# Minibinder mutations against a HicA family toxin

The target is an addiction module toxin of the HicA family.

Target sequence: MTRQQEILKKLRKAARSAGYTFEFSRSGGNHDIYDLDGVMIVVPRHRDINELTAVSIYKAAETKLGEKWWK

Starting binder: DSKLRKLKRKFKEIEEELNLSKEEREFLRDQSDIVIDEYKIGKKEGKIVEAVLAIATQVITVMFASKKGKGGKLRKRIARLILDLLEELQ

Predicted starting complex, target first:
Amino acid sequence: MTRQQEILKKLRKAARSAGYTFEFSRSGGNHDIYDLDGVMIVVPRHRDINELTAVSIYKAAETKLGEKWWK
Amino acid sequence: DSKLRKLKRKFKEIEEELNLSKEEREFLRDQSDIVIDEYKIGKKEGKIVEAVLAIATQVITVMFASKKGKGGKLRKRIARLILDLLEELQ
């Protein structure tokens, strides 16, 4: 399990370092959608996030942040 | 409505048919919940395809990279289901 806050913190920090915007876009029922400089990032609204889900979020950001950027 | 019921049934069939691990089951449930929510929102606002495409891509990518068990067959089954769902949601 990975905390949602850690996922968002990593995304914000890496986006800032790469010069990209990372902004909240909208809410869904059980998820929030963020905009990483034009790439849609879907994040479940849970305190603790399943490890495969966390990896899926990180991989969605690879087109902007680089391969395996979260490691 | 009928698409929503069919979607829920297909996710449940994957959980039962493929004998998924606890972690894989939780992952699929998270994704199916999000897809269901976006389907309901999309009927009102017409944004259903974009969010579903993002989710489908991430599911396929994660399951393709999975090192667990017989990942090839599992990955193909899940990818096919997601592609079928995308066709129905158009």
């Amino acid at each position: 399990m990975t905390r949602q806050q850690e996922i968002l913190k990593k995304l914000r920090k890496a986006a800032r370092s790469a010069g990209y915007t990372f902004e909240f876009s909208r809410s869904g029922g059980n998820h929030d959608i963020y905009d990483l400089d034009g790439v849609m990032i879907v994040v479940p609204r849970h305190r603790d996030i399943n490890e495969l889900t966390a990896v899926s979020i990180y991989k969605a950001a690879e087109t902007k942040l680089g391969e395996k950027w979260w490691k | 409505d009928s698409k929503l019921r069919k979607l829920k049934r297909k996710f449940k069939e994957i959980e039962e048919e493929l004998n998924l691990s606890k972690e894989e089951r939780e992952f699929l449930r998270d994704q199916s919940d999000i897809v269901i929510d976006e389907y309901k929102i999309g009927k009102k606002e017409g944004k259903i395809v974009e969010a579903v495409l993002a989710i489908a891509t991430q599911v396929i990518t994660v399951m393709f990279a999975s090192k667990k068990g017989k990942g090839g067959k599992l990955r193909k089954r899940i990818a096919r289901l997601i592609l079928d769902l995308l066709e129905e949601l158009q």

All structures and binding outcomes here are computed predictions, with no measurements behind them.

## E23H/E24D

Binder Glu23 and Glu24, in helix 2, both rest against target Leu52. The E23H/E24D pair compromises predicted affinity. His23 forms a backbone hydrogen bond to target Asn50, but Asp24 only grazes Leu52, and binder Val62 loses that contact. Poorer coverage of the hydrophobic leucine may be the cost.

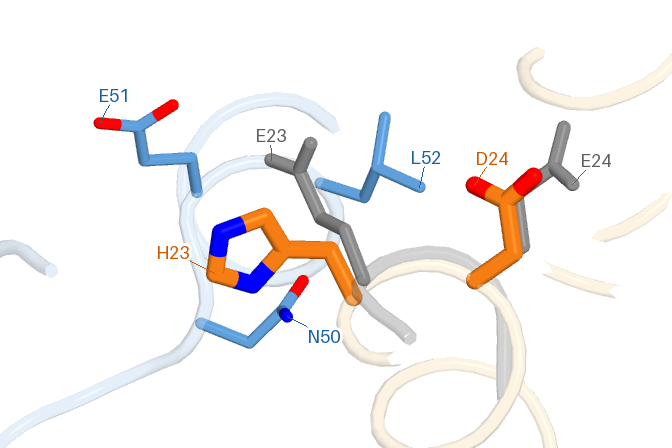
E23H/E24D near target Asn50 and Leu52, with old side chains gray, new ones orange and target residues blue. Dashes in these pictures mark polar contacts in a single prediction; the text follows the consensus of the predictions, so the two can differ.

## A54K/Q58A

In binder helix 3, Ala54 skims target Met40, while Gln58 lies against target Ser56 and Ala60. With A54K/Q58A, the target is expected to be held about equally tightly. Lys54 reaches Met40, whereas Ala58 keeps only a faint contact with Ser56, so a gain and a loss may cancel.

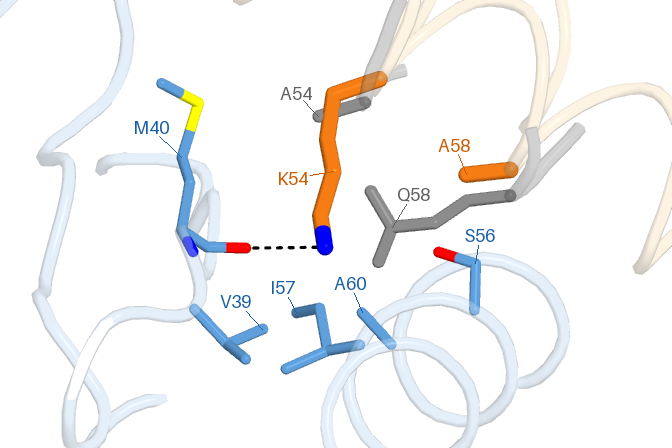
A54K/Q58A beside target Met40, Ser56 and Ala60.

## E23F/F27W

Binder Glu23 contacts target Leu52, and Phe27, a turn along helix 2, covers target Leu52, Thr53 and Ser56. With E23F/F27W, modelled binding drops. Both new rings reach target Asn50, and Trp27 hydrogen-bonds to Thr53, but binder Asp30 and Asp37 each lose a hydrogen bond. The added bulk may shift the helix.

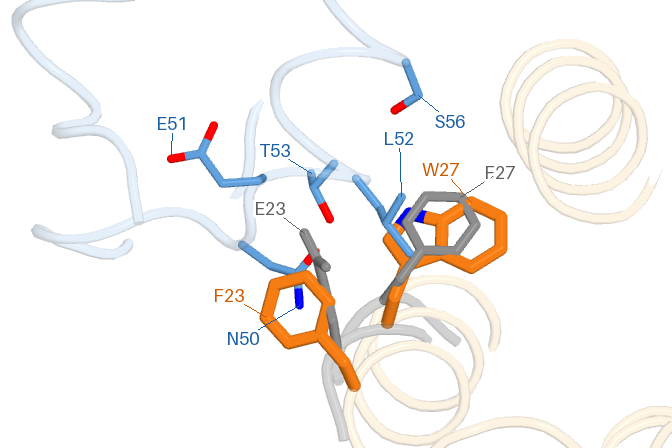
E23F/F27W with target Asn50, Leu52, Thr53 and Ser56.

## D37L/E50F

Binder Asp37, in helix 2, touches Gly29 in a target loop and hydrogen-bonds to the backbone and side chain of neighbouring Asn30. Binder Glu50, in helix 3, meets target Met40. D37L/E50F pushes predicted binding downward. No reliable bound structure emerges. Leucine cannot supply aspartate's hydrogen bonds, though either mutation could be responsible.

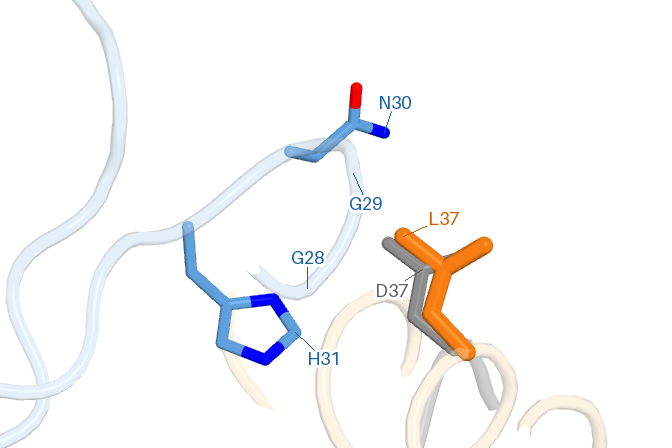
D37L at the target segment from Gly28 to His31.

## V62I

Binder Val62, in helix 3, sits against target Leu52, Val55 and Ser56. If tested, V62I is expected to come out roughly level with the current lead, still the starting design. Ile62 keeps those partners and adds target Lys59, suggesting room for an extra carbon but little reward for it.

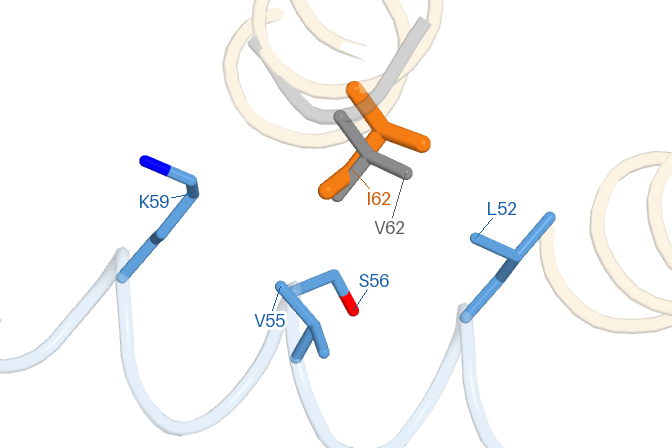
V62I among target Leu52, Val55, Ser56 and Lys59.

## D37H

This variant replaces only binder Asp37, the partner of target Gly29 and Asn30. The D37H mutation compromises computed affinity. The binder's placement is too uncertain to assign contacts, but histidine may be a poor substitute for a carboxylate that accepts hydrogen bonds from this loop.

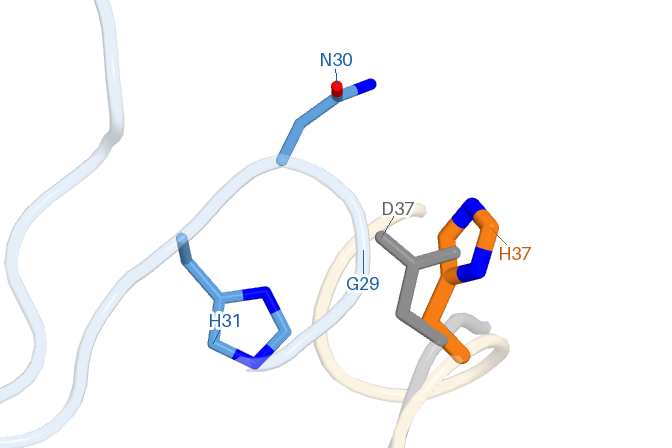
D37H near target Gly29, Asn30 and His31.

## Q31R/D37E

Binder Gln31, in helix 2, brushes target Thr53 and Ser56, while binder Asp37 bonds to target Asn30. Should Q31R/D37E be adopted, the predicted grip stays about the same. Arg31 makes only glancing contacts. Glu37 hydrogen-bonds to target His31 and the Gly29 backbone, which suggests that a longer acid can find alternative partners here.

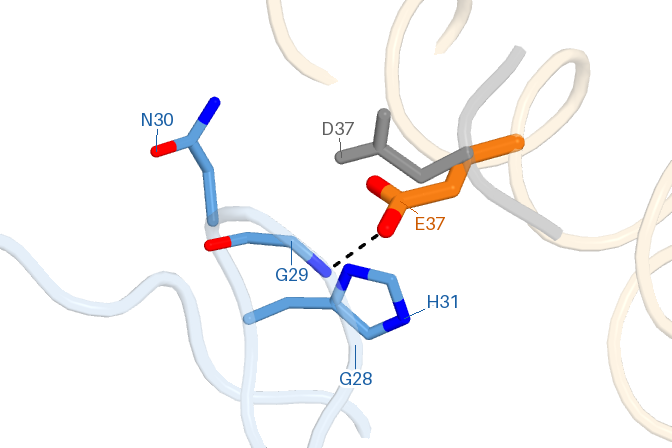
D37E alongside target Gly28, Gly29, Asn30 and His31.

## I36S/A51Y/A54P

Binder Ile36, in helix 2, has no stable target contact. In helix 3, Ala51 skims target Arg26 and Met40, and binder Ala54 skims Met40. With I36S/A51Y/A54P, modelled binding rises, and this variant becomes the current lead.

Tyr51 lies against Arg26, Pro54 makes light contacts, and Ser36 has no steady partner. Elsewhere, binder Glu23 gains a hydrogen bond to the target Leu52 backbone. An aromatic ring suits arginine's flat, charged end, but the three mutations' contributions cannot be separated.

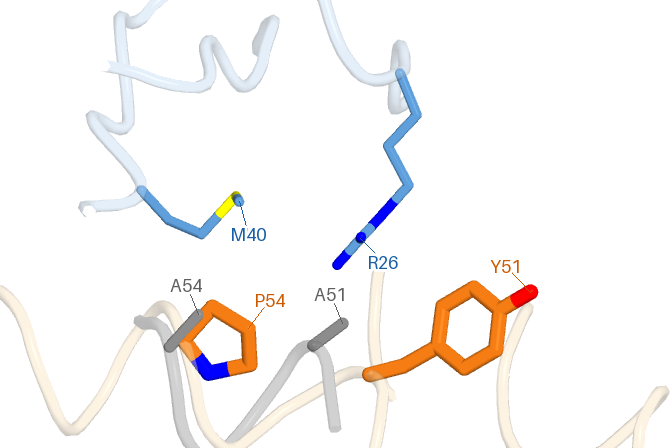
A51Y/A54P near target Arg26 and Met40, with the old binder overlaid on the new pose.

## I41L/G71A

Binder Ile41, in helix 2, just reaches target Gly28, and binder Gly71, in helix 4, just reaches target Leu52. I41L/G71A pushes predicted binding upward, and both mutations carry forward. Leu41 settles against Gly28 and Ala71 against Leu52, while binder Asp37 regains target Gly29. Closer nonpolar packing at either site could help, as could alanine's greater preference for helices.

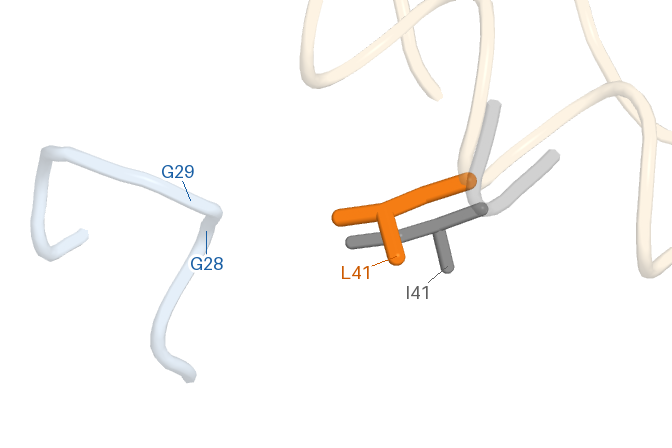
I41L next to target Gly28 and Gly29.

## D30T

In the current lead, Asp30 of helix 2 hydrogen-bonds to target His46. If tested, D30T is predicted to come out ahead, and it is kept. Thr30 only brushes target Pro44 and Thr53. Binder Glu23 gains a backbone hydrogen bond to target Asn50, while binder Ala71 loses its packing against target Leu52. These contacts do not clearly explain the improvement.

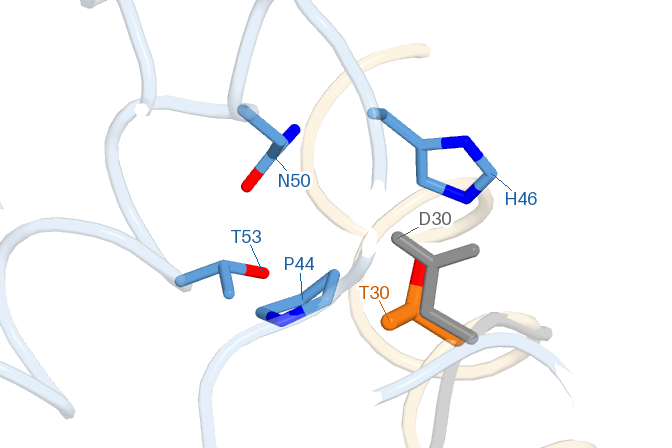
D30T with target Pro44, His46, Asn50 and Thr53.

## F27Q/I55F/T61Q

Binder Phe27 covers target Leu52 and Thr53. In binder helix 3, Ile55 meets target Val42 and Thr61 grazes target Thr63. F27Q/I55F/T61Q severely compromises predicted affinity.

Gln27 keeps Leu52 and hydrogen-bonds to target Ser56 but gives up Thr53. Phe55 still meets Val42, and Gln61 makes only light contacts. Binder Arg75 loses its hydrogen bond to the Leu52 backbone, and binder Leu41 leaves target Gly28. Losing the ring at 27 is a plausible cause, though added bulk at 55 or 61 may also matter.

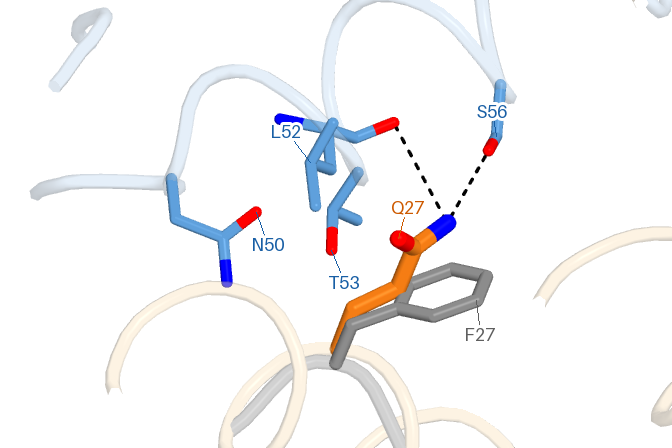
F27Q facing target Leu52, Thr53 and Ser56.

## T30E/F64K

Binder Thr30 lightly touches target Pro44 and Thr53, while binder Phe64, in helix 3, has no lasting target contact. With T30E/F64K, the target is expected to be held more tightly, making this the current lead. Glu30 lies against both residues and hydrogen-bonds to Thr53, probably helped by its longer reach. Lys64 has no steady partner, but an indirect contribution cannot be excluded.

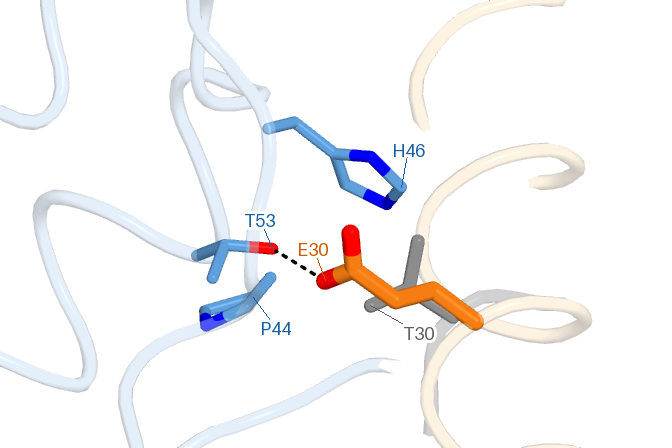
T30E near target Pro44, His46 and Thr53.

## T61G

Binder Thr61 skims Lys59, Ala60 and Thr63 on a target helix. With T61G, computed binding drops. Gly61 makes no stable contact, and packing rearranges as far away as binder Glu23 and Leu41. Glycine's flexibility may loosen helix 3, or those light contacts may matter more than they appear to.

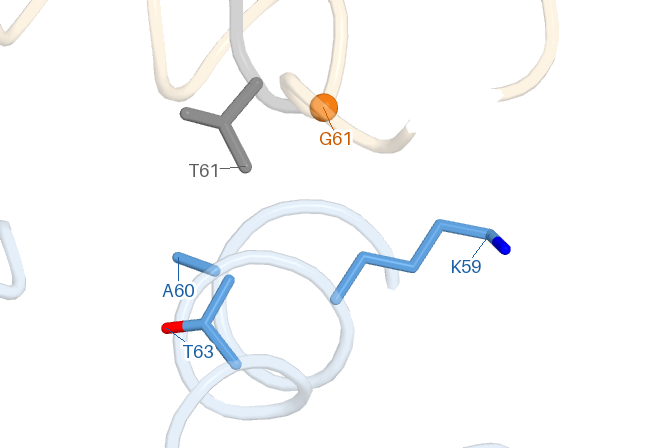
T61G opposite target Lys59, Ala60 and Thr63.

## E23V/I34W/D37H

Binder Glu23 hydrogen-bonds to target Asn50 and Glu51 and touches Leu52. Further along binder helix 2, Ile34 meets target His31 and Val42, and Asp37 meets target Gly29. E23V/I34W/D37H leaves predicted binding essentially unmoved.

Val23 loses the Glu51 bond, His37 keeps Gly29, and Trp34 adds target Pro44 and Thr53. Binder Glu30 loses Pro44, so the larger ring may partly be taking over surface that was already covered.

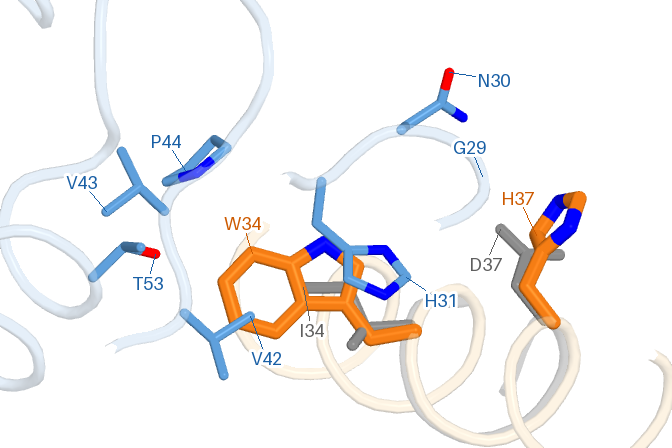
I34W/D37H with target Gly29, His31, Val42, Pro44 and Thr53.

## E23V

Binder Glu23 bonds through its own backbone to target Asn50, bonds to the backbone of target Glu51, and rests on Leu52. Tested alone, E23V is expected to finish about level with the current lead. Val23 keeps Asn50 and Leu52, and binder Glu24 regains its Leu52 packing. The Glu51 bond therefore seems replaceable.

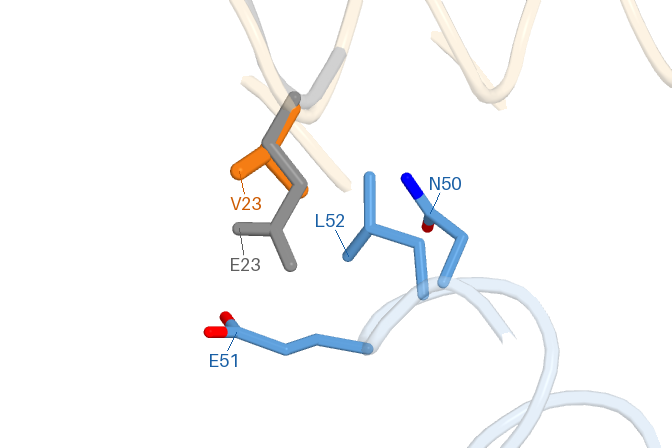
E23V beside target Asn50, Glu51 and Leu52.

## D37H in the T30E/F64K background

Binder Asp37 now lies against target Gly29 without its original hydrogen bonds. The D37H mutation compromises modelled affinity. His37 contacts target Gly28 and Gly29, while binder Leu41 loses Gly28, suggesting competition for space along the loop. Since E23V alone is neutral, Trp34 may offset this penalty in the triple variant, although I34W is not isolated.

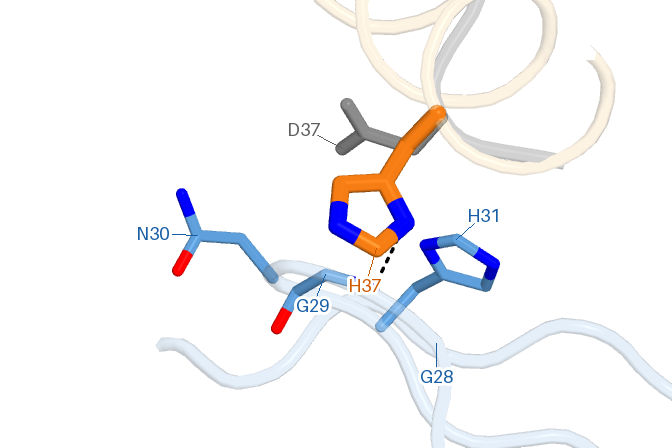
D37H along target Gly28, Gly29, Asn30 and His31.

## L18M/E24Q

Leu18, in a binder loop, has no consistent target contact, and binder Glu24 grazes target Leu52. Should L18M/E24Q be adopted, the target is predicted to be held about as tightly. Met18 and Gln24 repeat the old contact pattern, probably because both are conservative changes outside the main interface.

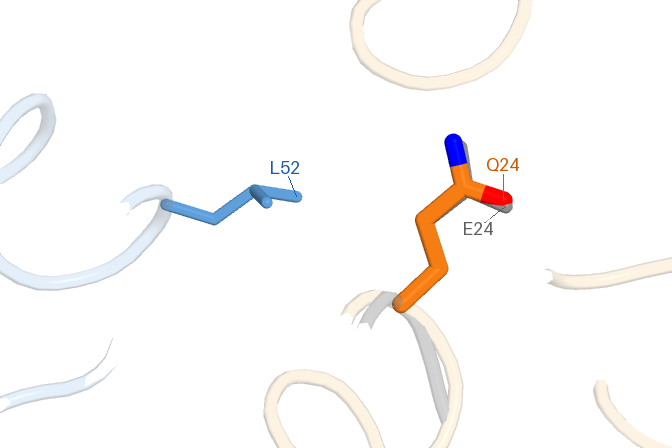
E24Q next to target Leu52.

## What the target wants from a binder

The best design is the lead established by T30E/F64K. It carries D30E/I36S/I41L/A51Y/A54P/F64K/G71A relative to the start and is predicted to bind far better, with a confidently modelled interface.

Final binder: DSKLRKLKRKFKEIEEELNLSKEEREFLREQSDIVSDEYKLGKKEGKIVEYVLPIATQVITVMKASKKGKAGKLRKRIARLILDLLEELQ

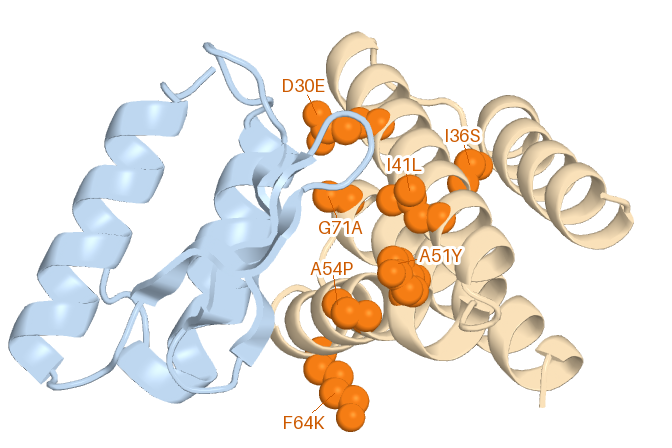
The final complex, with the target pale blue, the binder pale orange and side chains that differ from the start as orange spheres.

Along binder helix 2, the predictions favor a mix of nonpolar and acidic side chains. Phe27 covers target Leu52 and Thr53, Ile34 meets target His31 and Val42, and Leu41 rests on target Gly28. Among the binder's acids, Glu30 bonds to target Thr53, Asp37 fits against target Gly29, and the unvaried Glu38 forms a salt bridge with target Arg26. Binder position 23 accepts glutamate or valine, both keeping the backbone bond and nonpolar contact.

In binder helix 3, the favored design places aromatic Tyr51 on target Arg26, with compact nonpolar residues at 54, 55 and 62 against target Met40, Val42 and the helix around Ser56, respectively. Binder Gln58 and Arg75 add hydrogen bonds to the target backbone at Val42 and Leu52.

The predictions disfavor histidine alone at binder position 37 and glycine at 61. They also weigh against E23H/E24D, E23F/F27W, D37L/E50F and especially F27Q/I55F/T61Q, although no single mutation can be blamed within those sets.